Antibody Fv designs against an isomerase from Candidatus Berkelbacteria

Target isomerase: MTVFESHKKEPWFSLIGSRQKSIEGRLRKGKYAKIKPGDYILVYSPGEKDCLKVKVLAVRYYDSFKDMLEREKLTRILPGVKNIETGIETYNKIYSREDEKNFGVAAIEIELLG

Starting Fv, with heavy (HC) and light (LC) chains each numbered sequentially: VH: QVQLQQSGPELVKPGVSVKISCKASGYNFTMHLMYWVKQRPGQGLEWIGWIDPDLGITKYNEKFKGKATLTADTSSSTASMQLSSLTSEDSAVYFCARGYLFGMAYWGQGTSVTVSS VL: DIVLTQSPASLAVSLGQRATISCRASESLYYDGVNYLNWYQQKPGQPPKLLIYRASNLRSGIPARFSGSGSRTDFTLTINPVEADDVATYYCQQNLEQPWTFGSGTKLEIK

All structures and outcomes here were computed rather than measured, and real binding may differ.

1. With phenylalanine in place of HC His32 and glutamate in place of LC Asp32, the mutant ranked level with the start, which remained the baseline. The new ring lay against target Tyr44, as histidine had. Glutamate kept the salt bridge to target Arg26 and the hydrogen bond to target Tyr95, and also reached target Ile94.

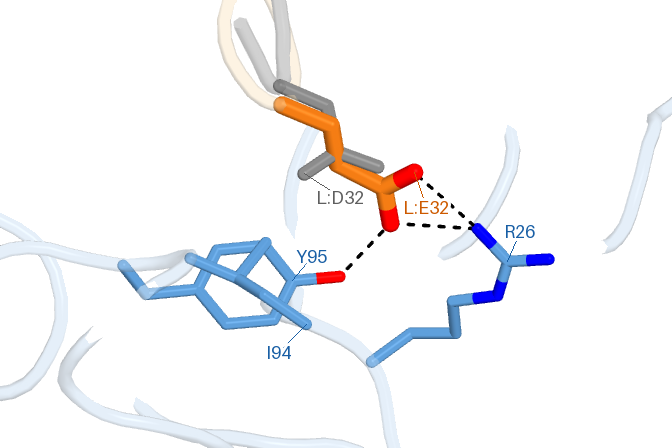
Glutamate in place of LC Asp32 near target Arg26, Ile94 and Tyr95, with the old side chain gray, the new one orange and the target blue. Each close-up shows one of several predicted models, with close polar atoms joined by dashes; the text counts only contacts that most of the models share.

2. Glycine in place of HC Tyr100, phenylalanine in place of LC Tyr31 and glutamate in place of LC Asp32 ranked better and became the baseline. LC Phe31 lost tyrosine's hydrogen bond to the target Lys29 backbone, and LC Glu32 traded target Arg26 and Tyr95 for target Tyr32. HC position 100 only grazed the target before and after. These contacts did not explain the gain.

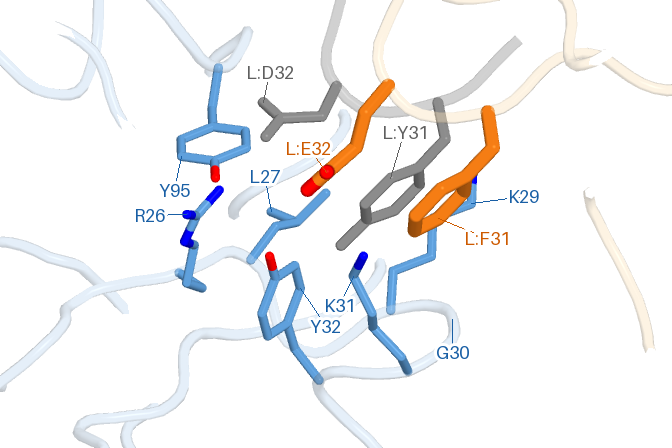
Phenylalanine in place of LC Tyr31 and glutamate in place of LC Asp32, near target Arg26, Lys29 and Tyr32.

3. Predicted binding was far worse with isoleucine in place of HC Leu33 and leucine in place of HC Gly100. Isoleucine still met target Val3, Glu5 and Leu42, while HC Leu100 only brushed target Glu48. With so little change in contacts, the cause was unclear.

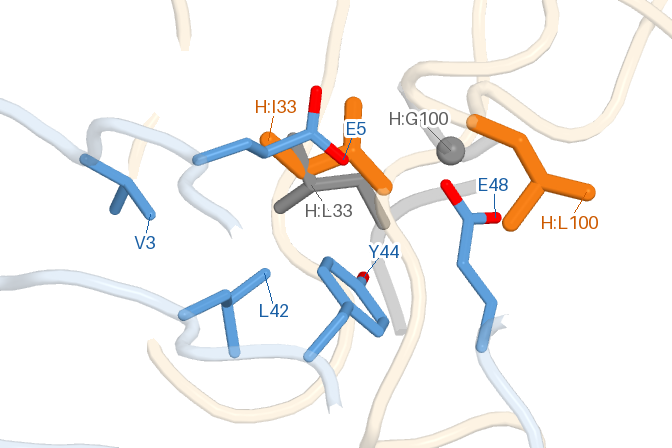
Isoleucine in place of HC Leu33 and leucine in place of HC Gly100, near target Val3, Leu42 and Glu48.

4. A mutant with glutamine in place of HC Gly100, histidine in place of HC Leu101 and tyrosine in place of LC Gln98 ranked far worse. Glutamine leaned on target Glu48, histidine lost leucine's contacts with target Ser6 and Tyr44, and LC position 98 stayed unengaged. Together with mutant 3, this hinted that long side chains suited HC position 100 poorly.

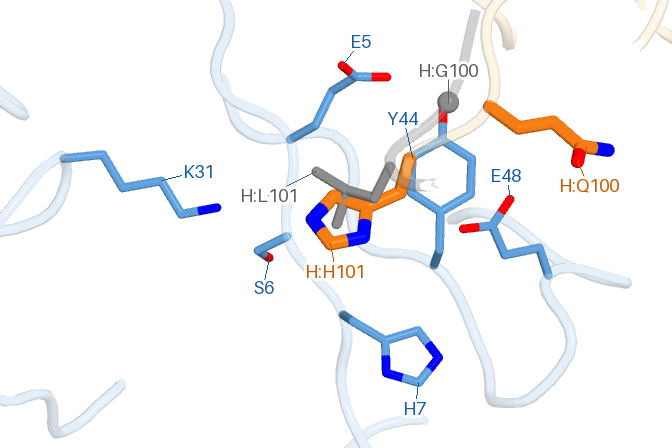
Glutamine in place of HC Gly100 and histidine in place of HC Leu101, near target His7, Tyr44 and Glu48.

5. Isoleucine in place of HC Thr30, tryptophan in place of HC Leu33 and phenylalanine in place of HC Leu55 gave a far worse ranking. The mutant could not be placed reliably on the target. The two leucines had covered target Val3, Glu5, Leu42 and Tyr40, where larger rings may not have fitted.

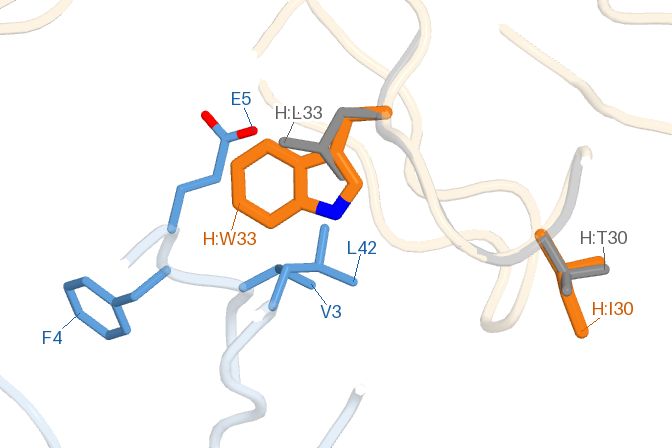
Tryptophan in place of HC Leu33 and isoleucine in place of HC Thr30, overlaid on the baseline pose near target Val3, Glu5 and Leu42.

6. The ranking hardly moved with methionine in place of HC Leu33 and serine in place of HC Gly100, and neither was kept. Flexible methionine preserved leucine's contacts, and serine added a hydrogen bond to target Glu48. A small polar residue thus appeared tolerable at HC position 100.

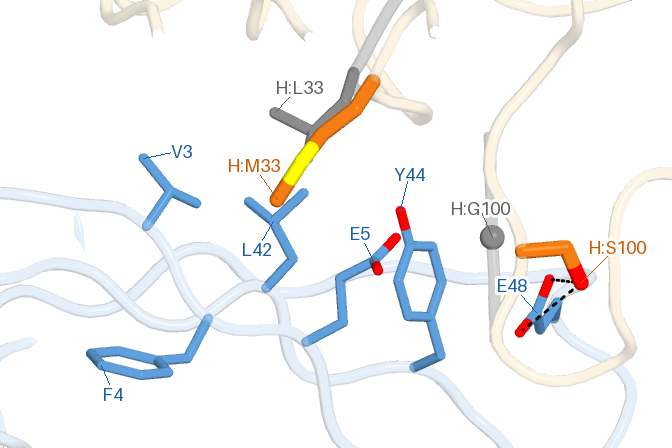
Methionine in place of HC Leu33 and serine in place of HC Gly100, near target Val3, Leu42 and Glu48.

7. Carrying phenylalanine in place of HC His32 and aspartate in place of HC Phe102, this mutant was predicted to bind better and became the baseline. HC Phe32 rested against target Tyr44, which histidine had by now only skimmed. Aspartate kept the backbone hydrogen bond to target Glu48, although it brought like charges together. Restored ring packing may have helped, but neither edit was tested alone.

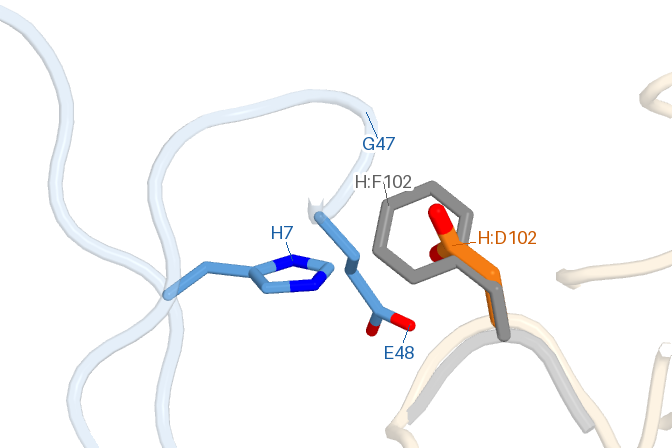
Aspartate in place of HC Phe102, near target His7, Gly47 and Glu48.

8. Glutamate in place of HC Asp52, histidine in place of HC Leu101 and lysine in place of LC Asn57 ranked about the same, so the baseline stood. Glutamate retained the salt bridge to target Lys53. Histidine exchanged packing against target Glu5 for a hydrogen bond to target His7, and lysine found no lasting partner.

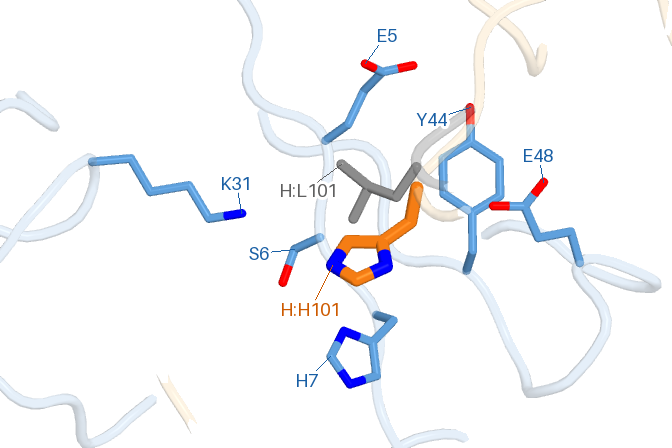
Histidine in place of HC Leu101, near target Glu5, Ser6 and His7.

9. With lysine in place of HC Tyr35, aspartate in place of HC Gly99 and glutamate in place of HC Asp102, the design ranked worse. Lysine turned tyrosine's hydrogen bond to target Glu5 into a salt bridge. However, the baseline's backbone hydrogen bond from HC Gly100 to target Glu5 disappeared, as did its salt bridge from LC Glu97 to target Lys34. An extra acid near target Glu5 and Glu48 may also have been repelled.

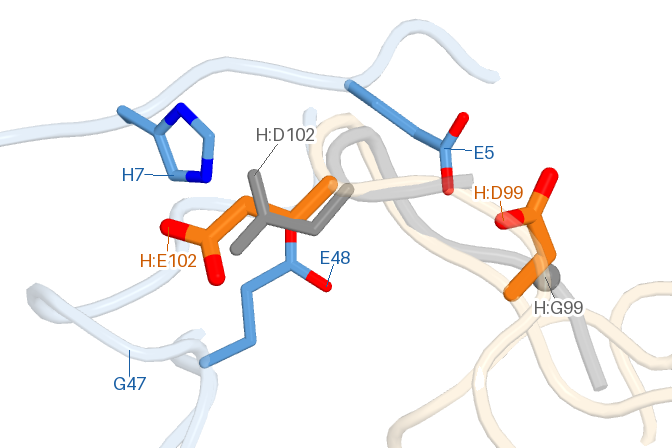
Aspartate in place of HC Gly99 and glutamate in place of HC Asp102, near target Glu5, His7 and Glu48.

10. Glutamate in place of HC Asp52 and histidine in place of HC Leu101 left predicted binding essentially unchanged and were not adopted. Both made the same contacts as in mutant 8, suggesting that LC Lys57 had mattered little there.

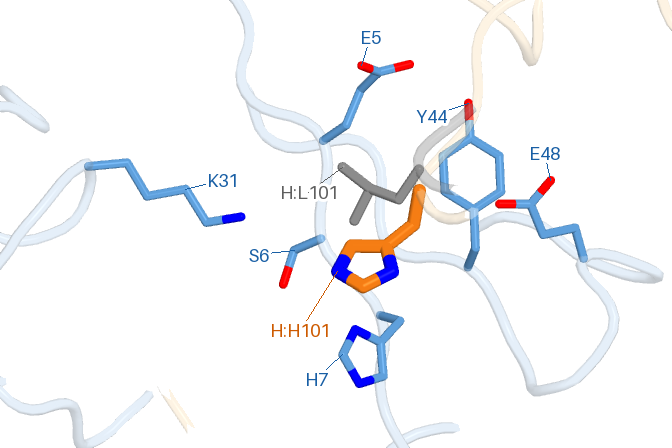
Histidine in place of HC Leu101, near target Ser6, His7 and Glu48.

11. The design was predicted to bind worse with alanine in place of HC Gly99, threonine in place of HC Gly100 and asparagine in place of LC Glu97. Threonine hydrogen-bonded to target Glu48, but the backbone bonds from HC position 100 to target Glu5 and from HC Leu101 to target Glu48 were lost. Neutral asparagine gave up the salt bridge to target Lys34. Any of these losses could have contributed.

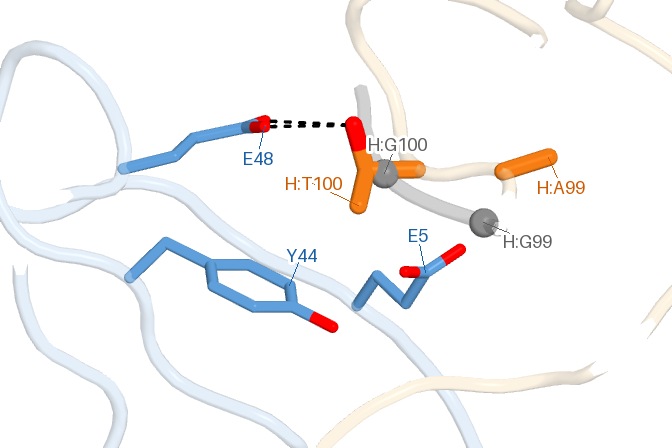
Alanine in place of HC Gly99 and threonine in place of HC Gly100, near target Glu5, Tyr44 and Glu48.

12. Serine in place of HC Asp52, leucine in place of HC Ile57 and glutamate in place of HC Leu101 ranked worse. Leucine matched isoleucine's contacts, and glutamate gained a salt bridge to target Lys31 and a hydrogen bond to target His7. Serine lost the salt bridge to target Lys53 and most contact with target Val3, which plausibly outweighed those gains.

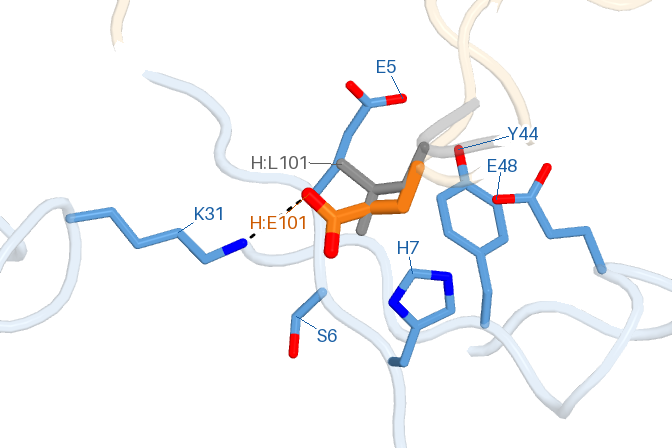
Glutamate in place of HC Leu101, near target His7, Lys31 and Glu48.

13. A mutant with glutamate in place of HC Asp52 and aspartate in place of LC Tyr30 ranked on a par with the baseline and was set aside. The longer acid again engaged target Val3 and Lys53, while neither residue at LC position 30 made a stable contact.

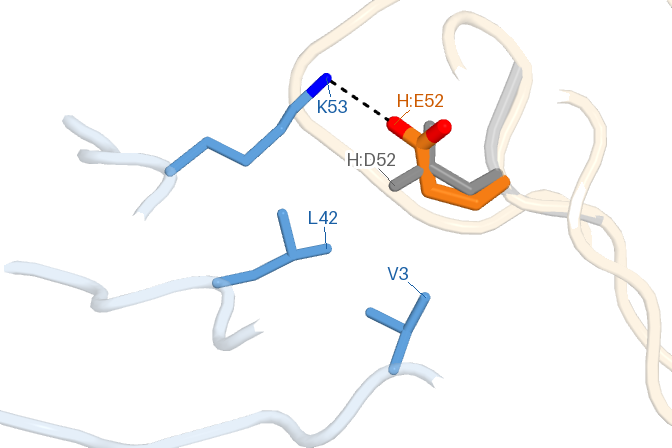
Glutamate in place of HC Asp52, near target Val3, Leu42 and Lys53.

14. Arginine in place of HC Tyr35, methionine in place of HC Ile57 and asparagine in place of LC Phe31 worsened predicted binding. Methionine kept isoleucine's contacts, but asparagine largely lost the ring's packing against target Lys29 and Tyr32. Arginine paired with target Glu5, yet the HC Gly100 and LC Glu97 bonds vanished as in mutant 9. A positive charge at HC position 35 may have unsettled the interface both times.

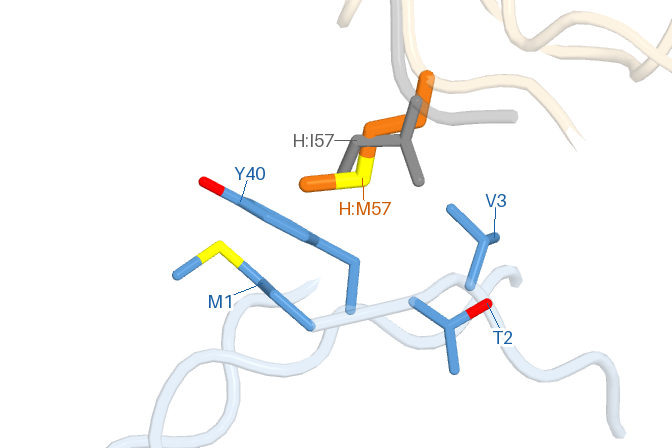
Methionine in place of HC Ile57, near target Met1, Thr2, Val3 and Tyr40.

15. With glutamate in place of HC Asp52, alanine in place of HC Gly103 and lysine in place of LC Asn57, the mutant ranked better and became the baseline. Glutamate held target Val3 and Lys53 and now reached target Leu42, while HC Tyr35 lost its hydrogen bond to target Glu5. Neither alanine nor lysine touched the target consistently. Since the other two edits had appeared in neutral mutants, alanine may have helped by shaping its loop, though it was never tested alone.

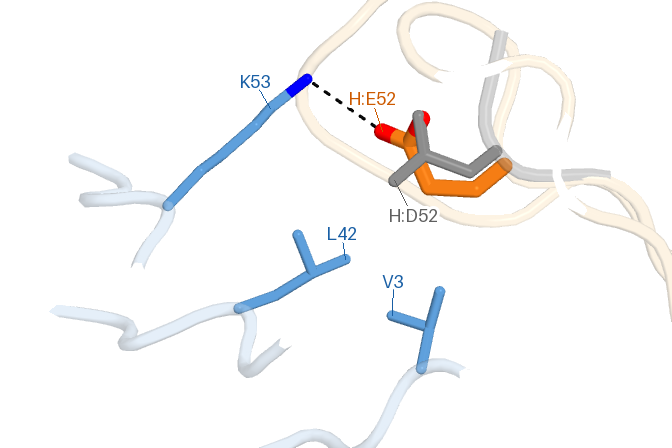
Glutamate in place of HC Asp52, beside target Val3, Leu42 and Lys53.

16. Serine in place of HC Thr30, tyrosine in place of LC Glu32 and lysine in place of LC Arg54 ranked worse. Serine kept the backbone bond to target Lys53, but the pose shifted. In the baseline, LC Glu32 had regained target Arg26 and Tyr95, whereas tyrosine engaged target Arg28, Lys29, Gly30 and Ala33 instead. Lysine lost arginine's hydrogen bond to target His7. The lost polar links may have helped position the light chain.

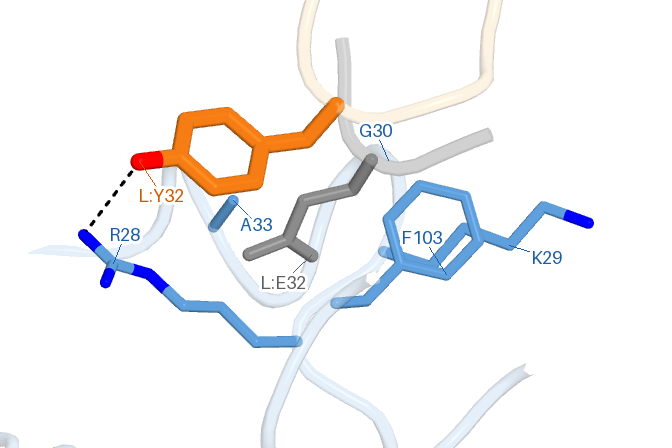
Tyrosine in place of LC Glu32 near target Arg28, Lys29, Gly30 and Ala33, with the old binder overlaid on the new pose.

Mutant 15 was the best design and ranked far better than the start, with a confidently modelled interface. It had acquired HC Phe32, Glu52, Gly100, Asp102 and Ala103, and LC Phe31, Glu32 and Lys57.

Final sequence: VH: QVQLQQSGPELVKPGVSVKISCKASGYNFTMFLMYWVKQRPGQGLEWIGWIEPDLGITKYNEKFKGKATLTADTSSSTASMQLSSLTSEDSAVYFCARGGLDAMAYWGQGTSVTVSS VL: DIVLTQSPASLAVSLGQRATISCRASESLYFEGVNYLNWYQQKPGQPPKLLIYRASKLRSGIPARFSGSGSRTDFTLTINPVEADDVATYYCQQNLEQPWTFGSGTKLEIK

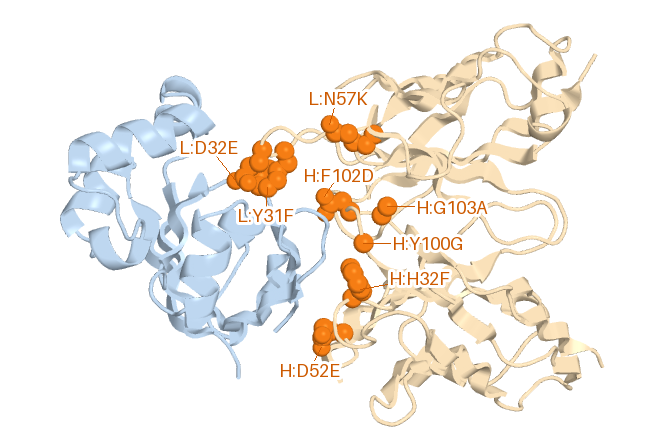
The final complex, with the target pale blue, the binder pale orange and side chains that differ from the start as orange spheres.

Overall, the predictions favored a heavy chain that covered the target's strands with nonpolar side chains. Leucine or methionine at HC position 33 met target Leu42, HC Trp50 and Ile57 met target Val3, HC Leu55 met target Tyr40, and HC Phe32 met target Tyr44. Acids at HC positions 52 and 54 paired with target Lys53, and backbone hydrogen bonds tied HC Thr30, Met31 and Leu101 to target Lys53, Tyr44 and Glu48. The preferred HC loop had glycine at 99, glycine or serine at 100, aspartate at 102 and alanine at 103, and accepted leucine or histidine at 101. On the light chain, the predictions favored a ring at 31 against target Lys29 and Tyr32, an acid at 32 for target Arg26, and arginine at 54 for target His7.

Because edits always came in groups, what to avoid was an inference. The predictions disfavored mutants with large rings at HC positions 33 and 55, larger or branched residues at HC 100, a positive charge at HC 35, or no acid at HC 52, LC 32 or LC 97, even when new salt bridges or hydrogen bonds formed.